User: The target is the Stress-response A/B barrel domain-containing protein from Actinomycetes.

Target sequence: MSWPASNCTAATLMVIPAPVPLAKRCFQNIHSGDAGEQGEEQVFTHVVLMKFDDAADAAKARSLLEGLASTIDEIATLTVALDTLRTPVSYDLCMISTHTDVDALRAYQSHPAHLEVAGWLKPRLAARVVVDY

Starting minibinder: NPHGSGEYMERYLRNLLRRAQKVARDVRRLFKNFDSMSPRDKKGFPQTTHELIQALFFIVEYTADDEVFRQAERLLDEILELFNV

The two are predicted to dock like this:
Amino acid sequence: MSWPASNCTAATLMVIPAPVPLAKRCFQNIHSGDAGEQGEEQVFTHVVLMKFDDAADAAKARSLLEGLASTIDEIATLTVALDTLRTPVSYDLCMISTHTDVDALRAYQSHPAHLEVAGWLKPRLAARVVVDY
Amino acid sequence: NPHGSGEYMERYLRNLLRRAQKVARDVRRLFKNFDSMSPRDKKGFPQTTHELIQALFFIVEYTADDEVFRQAERLLDEILELFNV
């Protein structure tokens, strides 16, 4: 495993698993509250509104984000829509994804396909707001 | 080398955190300038970033050292925030 030619020096960053496993910190996990509810009925919803420096980029962003639904198993459902009214308070794009729990959202966000899309998308955003429930 | 399980693992996790911190600085810098990345860096960036995130998840999950936990968790949150779409 090697780093790209970007002055990164850690050629062996990803040595997993470690040689000798330790007990997990599962009782110290911060998302025990969600696990304590009726998880069978719970859907974790991730809502993102995006405004772009160049509003023309919103259409490509929609296409890229929609492509993730077929690639990333940790997405339960995905809706991406472009704004149509263009008022002074309007953003350009809405994305709504659902996941089985917060761990599934984190797996989605760290997936290489998502990171590639985010790499293109995030530098083009003027603003981004999120609600998770 | 020796299999002193707890001390060996914690030394491994501390070393992994140190390396992750160096890589995270590069990931943040490259991401800030994503459009200016060389084609080679753009090709490797998603996988490298994924590996960084996996290393941080691993540290957070297994460390028994509260300081290592706090540092890894903070760094993980910061990196995930870059890509939170």

Every structure and binding outcome discussed here is computed rather than measured. What does R19T, in the binder's first helix, do?

Reply: The mutant comes out about level with the starting design in the prediction. Neither can be placed reliably on the target, so contacts cannot show what replacing a long, charged arginine with threonine does. The start remains the parent, the design on which new swaps are made.

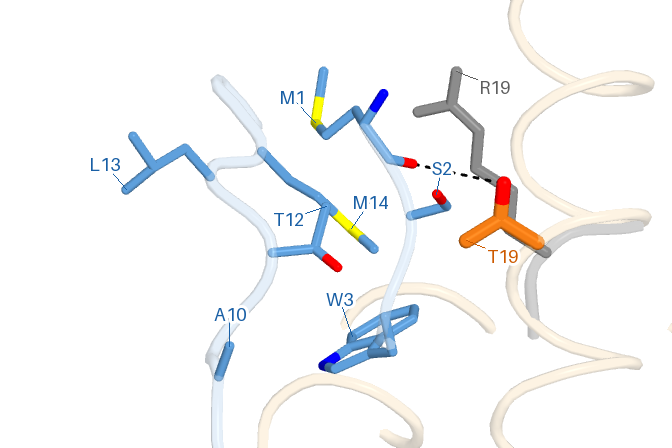
R19T, with the old side chain in gray, the new one in orange and target residues including Trp3, Thr12 and Leu13 in blue. Only one of the repeated predictions is pictured each time, with dashes for its possible hydrogen bonds; some don't hold up in repeat predictions, and the text doesn't count them.

User: What about M37L, in the loop after that helix?

Reply: Predicted binding hardly changes. The parent's placement is too uncertain to assign Met37 a role, and Leu37 makes no consistent contact with the target. The parent keeps its methionine.

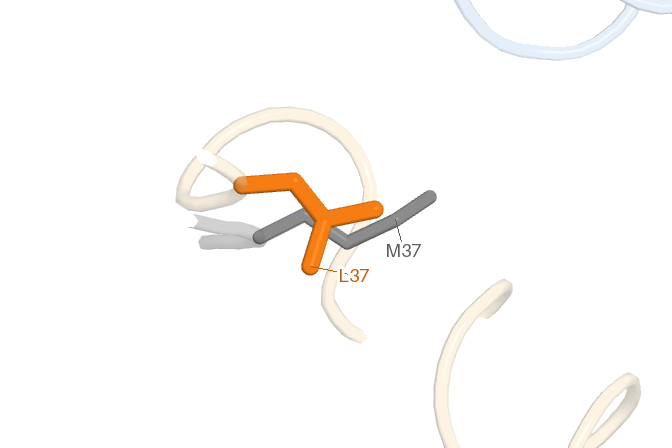
M37L, with no target residue near enough to be drawn.

User: And N84A, in the binder's C-terminal tail?

Reply: This mutant outperforms the parent in silico. Asn84 had no dependable position against the target, whereas Ala84 hydrogen bonds through its backbone to target Lys122 and Arg128. Since these bonds use the main chain, the smaller side chain may help indirectly, by letting the tail settle into place. N84A is carried forward.

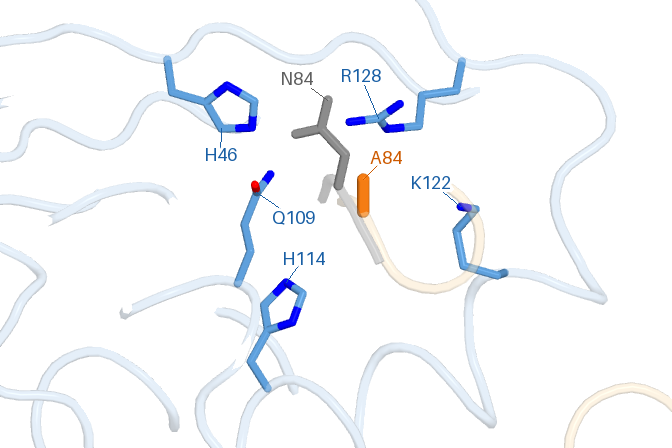
N84A beside target residues including His114, Lys122 and Arg128.

User: How does Y62E, in the second helix, fare?

Reply: It is expected to bind about as well as the parent. Tyr62 rests against target Lys24. Glutamate could in principle pair with that lysine, but Glu62 finds no lasting partner, and binder Asp26 also loses contact with target Pro4. Neither loss appears to matter much, and Tyr62 stays.

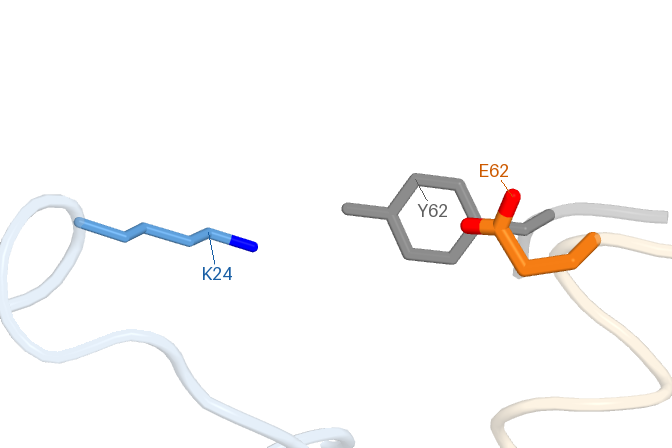
Y62E shown with target Lys24.

User: What happens with F34I, late in the first helix?

Reply: The prediction is essentially a tie. Phe34 lies against target Gly119 and Trp120, while Ile34 meets Gly119 and Pro123. Binder Phe31 loses its own contact with Gly119. This patch of target helix seems to accept either hydrophobic shape, and the parent keeps Phe34.

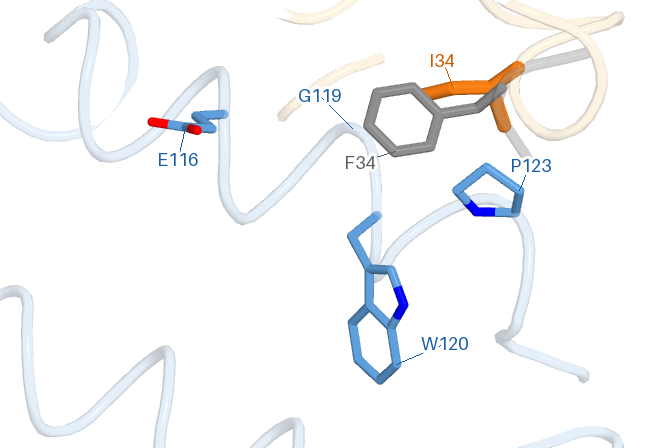
F34I with target Glu116, Gly119, Trp120 and Pro123.

User: And D41S, early in the second helix?

Reply: It performs much like the parent in silico. Asp41 touches target Ser2 and Trp3 and hydrogen bonds to the Trp3 backbone. Ser41 gives up Ser2 but preserves both interactions with Trp3, suggesting that a small polar group can serve here without a charge. The swap is not kept.

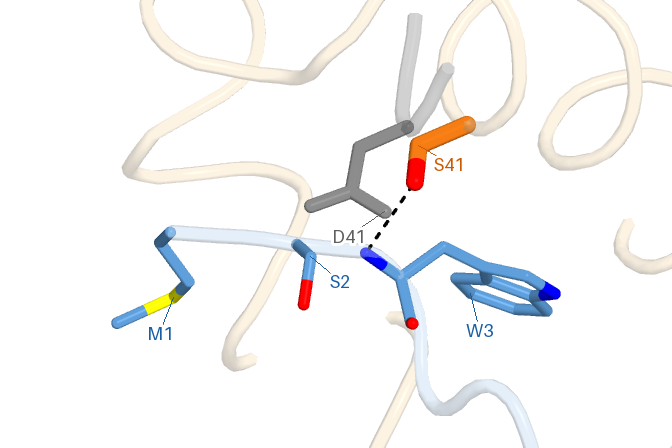
D41S alongside target Met1, Ser2 and Trp3.

User: What does Y12E do in the first helix?

Reply: It leaves predicted binding about where it was. Tyr12 only grazes target Ile16, and Glu12 has no persistent contact, so there was probably little to lose in this parent. Tyr12 remains.

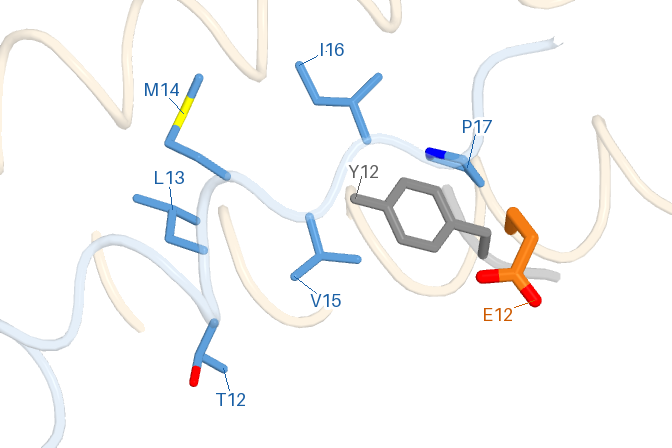
Y12E with the target stretch from Thr12 to Pro17.

User: How about L30G, further along the same helix?

Reply: The mutant comes out far ahead in the prediction. Leu30 presses against target Met1 and Trp3, whereas Gly30 only brushes Trp3. Contacts appear elsewhere: binder Met9 with target Ala18, binder Phe34 with target Glu116, and binder Met37 with target Trp3. Binder Val85 loses its contact with target Met50.

Glycine usually destabilizes a helix, but here removing the side chain may make room for the target's N-terminus and let neighboring residues fit better. L30G joins N84A in the parent.

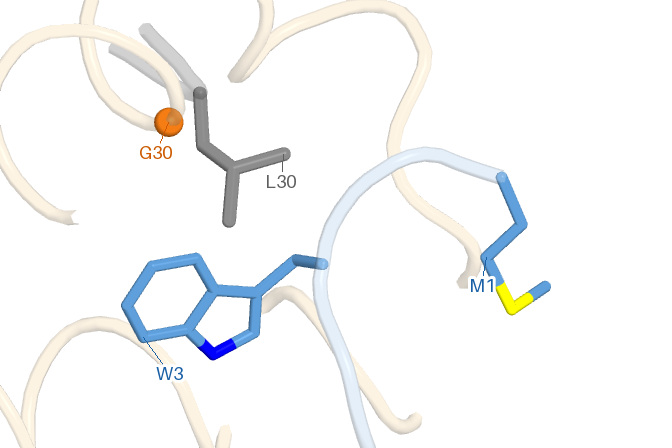
L30G next to target Met1 and Trp3.

User: What about E81Y, in the third helix?

Reply: It is predicted to bind more weakly. Glu81 forms a salt bridge with target Arg128 and a backbone hydrogen bond to target Lys122. Neutral Tyr81 retains only the hydrogen bond. Elsewhere, binder Tyr12 and Val23 gain contacts with target Pro17 and Thr9, respectively, while binder Met9 and Phe58 lose theirs with target Ala18 and Val15. The missing charge pair may contribute to the decline, though it is not the only change. Glu81 stays.

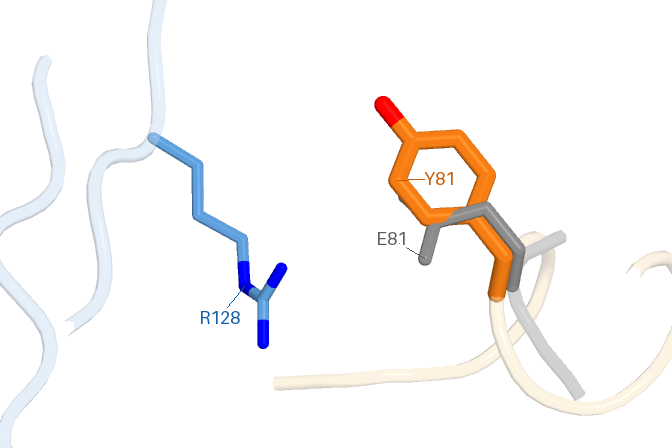
E81Y shown with target Arg128.

User: And V60Y, in the second helix?

Reply: This mutant underperforms by a wide margin in silico. Val60 has only a glancing contact with target Arg25, yet with Tyr60 the binder can no longer be placed with confidence. The large ring might crowd the interface or the binder's own helices, but the contacts do not reveal the cause. The parent keeps Val60.

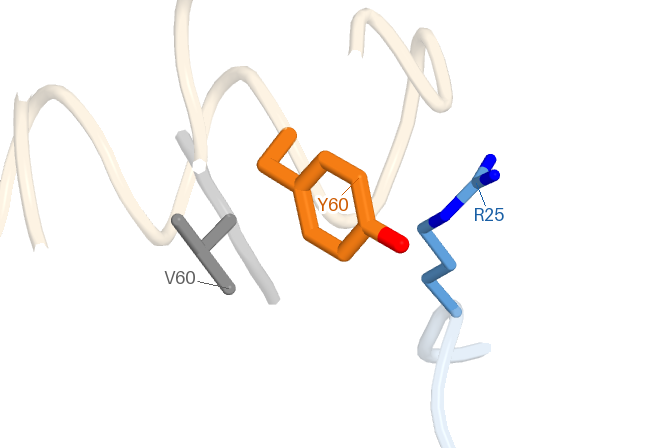
V60Y laid onto the parent's pose, with target Arg25.

User: How does F83W, at the end of the third helix, turn out?

Reply: It is expected to be a much weaker binder. Phe83 nestles against target Leu115 and Ala118, while Trp83 reaches only Leu115. Binder Asp26, Phe34 and Ile53 also lose contact with target Trp3, Trp120 and Leu115, respectively. Such scattered losses suggest that the larger indole fits poorly and shifts the binder. Phe83 is retained.

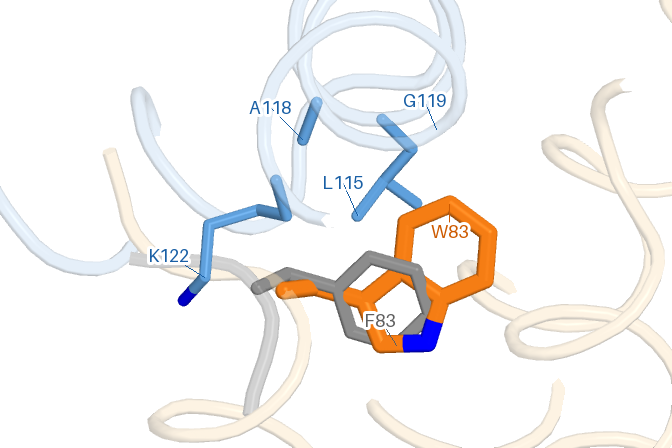
F83W among target Leu115, Ala118, Gly119 and Lys122.

User: What about the neighboring swap, L82E?

Reply: The prediction puts it far behind the parent. Both Leu82 and Glu82 hydrogen bond through the backbone to target Lys122, so the differences lie elsewhere. Binder Glu81 loses its salt bridge to target Arg128, and binder Pro46 and Phe83 part from target Leu115 and Ala118, respectively. In exchange, binder Phe31 meets Ala118, and the backbone of binder Val85 bonds to target His114. Leucine may help position the third helix through nonpolar packing that a charged residue cannot supply. Leu82 stays.

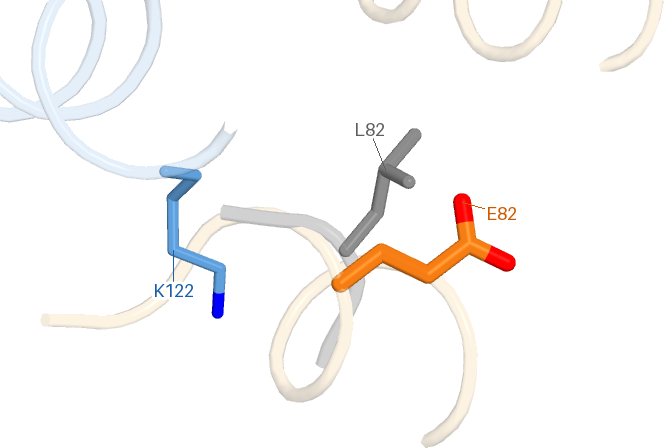
L82E shown with target Lys122.

User: What does P46A do in the second helix?

Reply: This mutant is predicted to bind more tightly. Pro46 contacts target Pro112, Leu115 and Glu116, and Ala46 keeps Pro112 and Glu116. Binder Asp41 gains contact with target Ser2, as does binder Val85 with target Leu121. Alanine restores the backbone NH that proline lacks, so a more regular helix is a plausible explanation.

Binder Phe58 loses target Val15, and binder Glu81 loses its salt bridge to target Arg128, so that bridge appears not to be essential. P46A is carried forward.

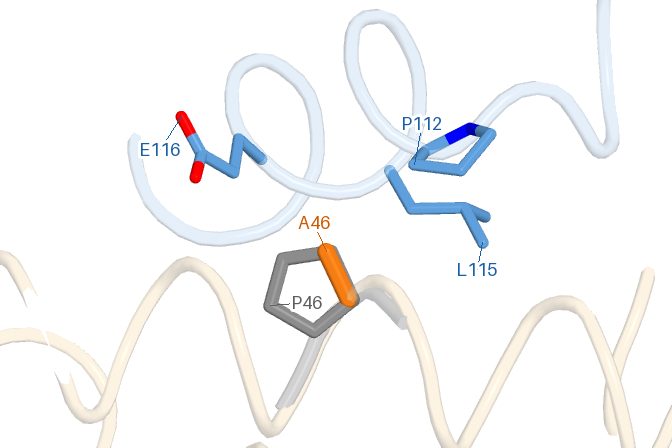
P46A with target Pro112, Leu115 and Glu116.

User: And D35R, near the end of the first helix?

Reply: It underperforms the parent in silico. Asp35 forms a salt bridge with target Arg124, whereas Arg35 puts a positive charge beside it, probably turning attraction into repulsion. Binder Glu81 regains its bridge to target Arg128, but binder Ile53 and Val85 lose contact with target Leu115 and Leu121, respectively. Asp35 remains.

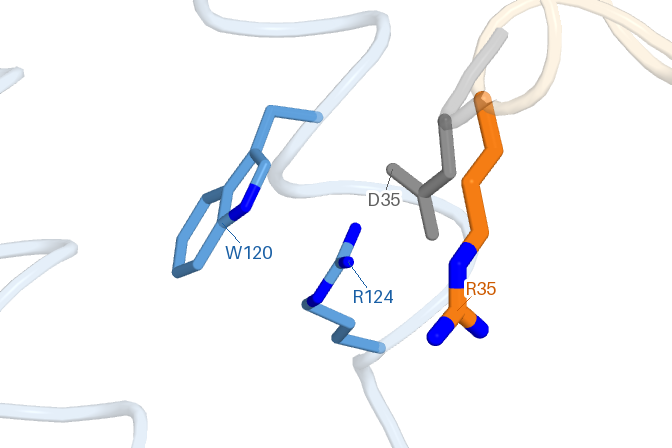
D35R beside target Trp120 and Arg124.

User: How does V23M, midway along that helix, compare?

Reply: There is little difference in predicted binding. Val23 sits against target Thr9 and Leu13, while the longer Met23 holds no regular contact. Binder Asp26 trades target Trp3 for Met1, and binder Asp41 stops packing against target Ser2 and Trp3. The contacts do not explain why these losses cost so little. The parent keeps Val23.

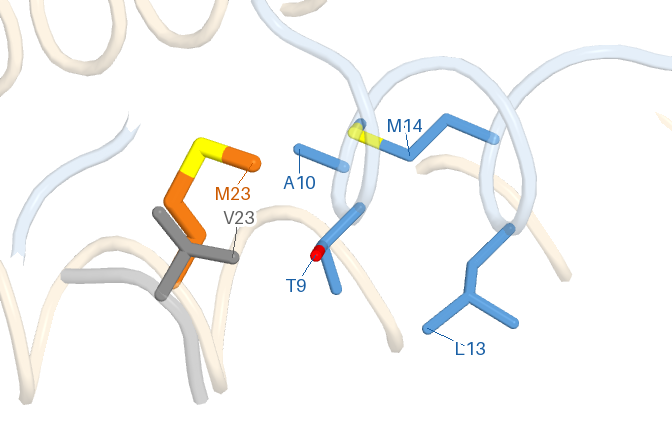
V23M with target Thr9, Ala10, Leu13 and Met14.

User: What happens with G30K, also in the first helix?

Reply: The mutant is predicted to bind much more weakly. Gly30 just skims target Met1 and Trp3. Lys30 packs against Trp3, but binder Phe31 and Phe34 lose target Pro123 and Trp120, respectively. Leucine and lysine both make more direct contact here than glycine and both fare far worse, which points to bulk as the likely problem. Gly30 stays.

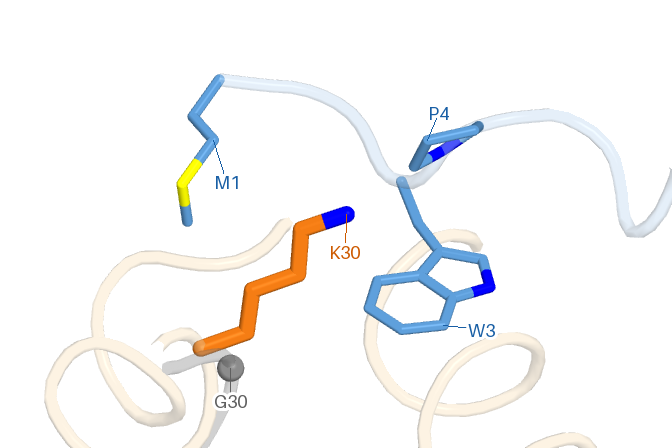
G30K alongside target Met1, Trp3 and Pro4.

User: Which design is best overall?

Reply: N84A/L30G/P46A, which comes out far ahead of the start in the prediction and has a confidently modelled interface.

Its sequence: NPHGSGEYMERYLRNLLRRAQKVARDVRRGFKNFDSMSPRDKKGFAQTTHELIQALFFIVEYTADDEVFRQAERLLDEILELFAV

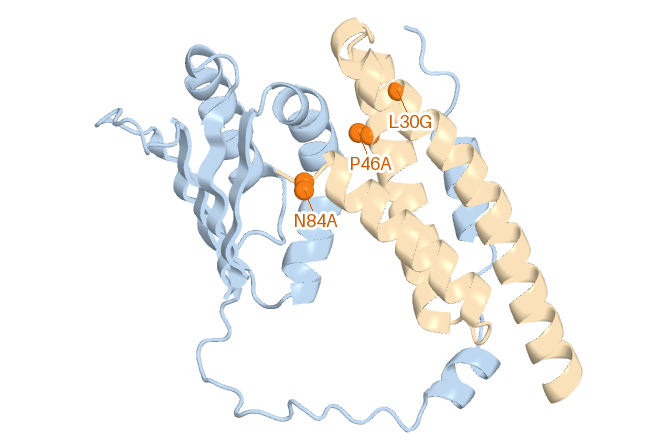
The whole complex, with the target in pale blue, the binder in pale orange and the N84A/L30G/P46A changes as orange spheres.

User: What does this target want from a binder?

Reply: The predictions favor nonpolar packing along the target's helical stretch from Pro112 to Pro123, supplied by binder Phe31, Phe34, Ala46, Ile53, Phe83 and Val85. Isoleucine also serves at position 34, and alanine is preferred to proline at 46. Target Trp3 is a second focus, surrounded by binder Asp26, Met37, Asp41, Phe45 and Thr48, with glycine at 30 apparently leaving it room.

Among polar contacts, they favor an acidic side chain at binder position 35 facing target Arg124, a small hydrogen-bonding one at 41, and glutamate over tyrosine at 81. Alanine suits position 84, where the binder's backbone meets target Lys122 and Arg128.

They argue against long side chains at binder position 30, tyrosine at 60, tryptophan at 83, a positive charge at 35 and glutamate in place of Leu82.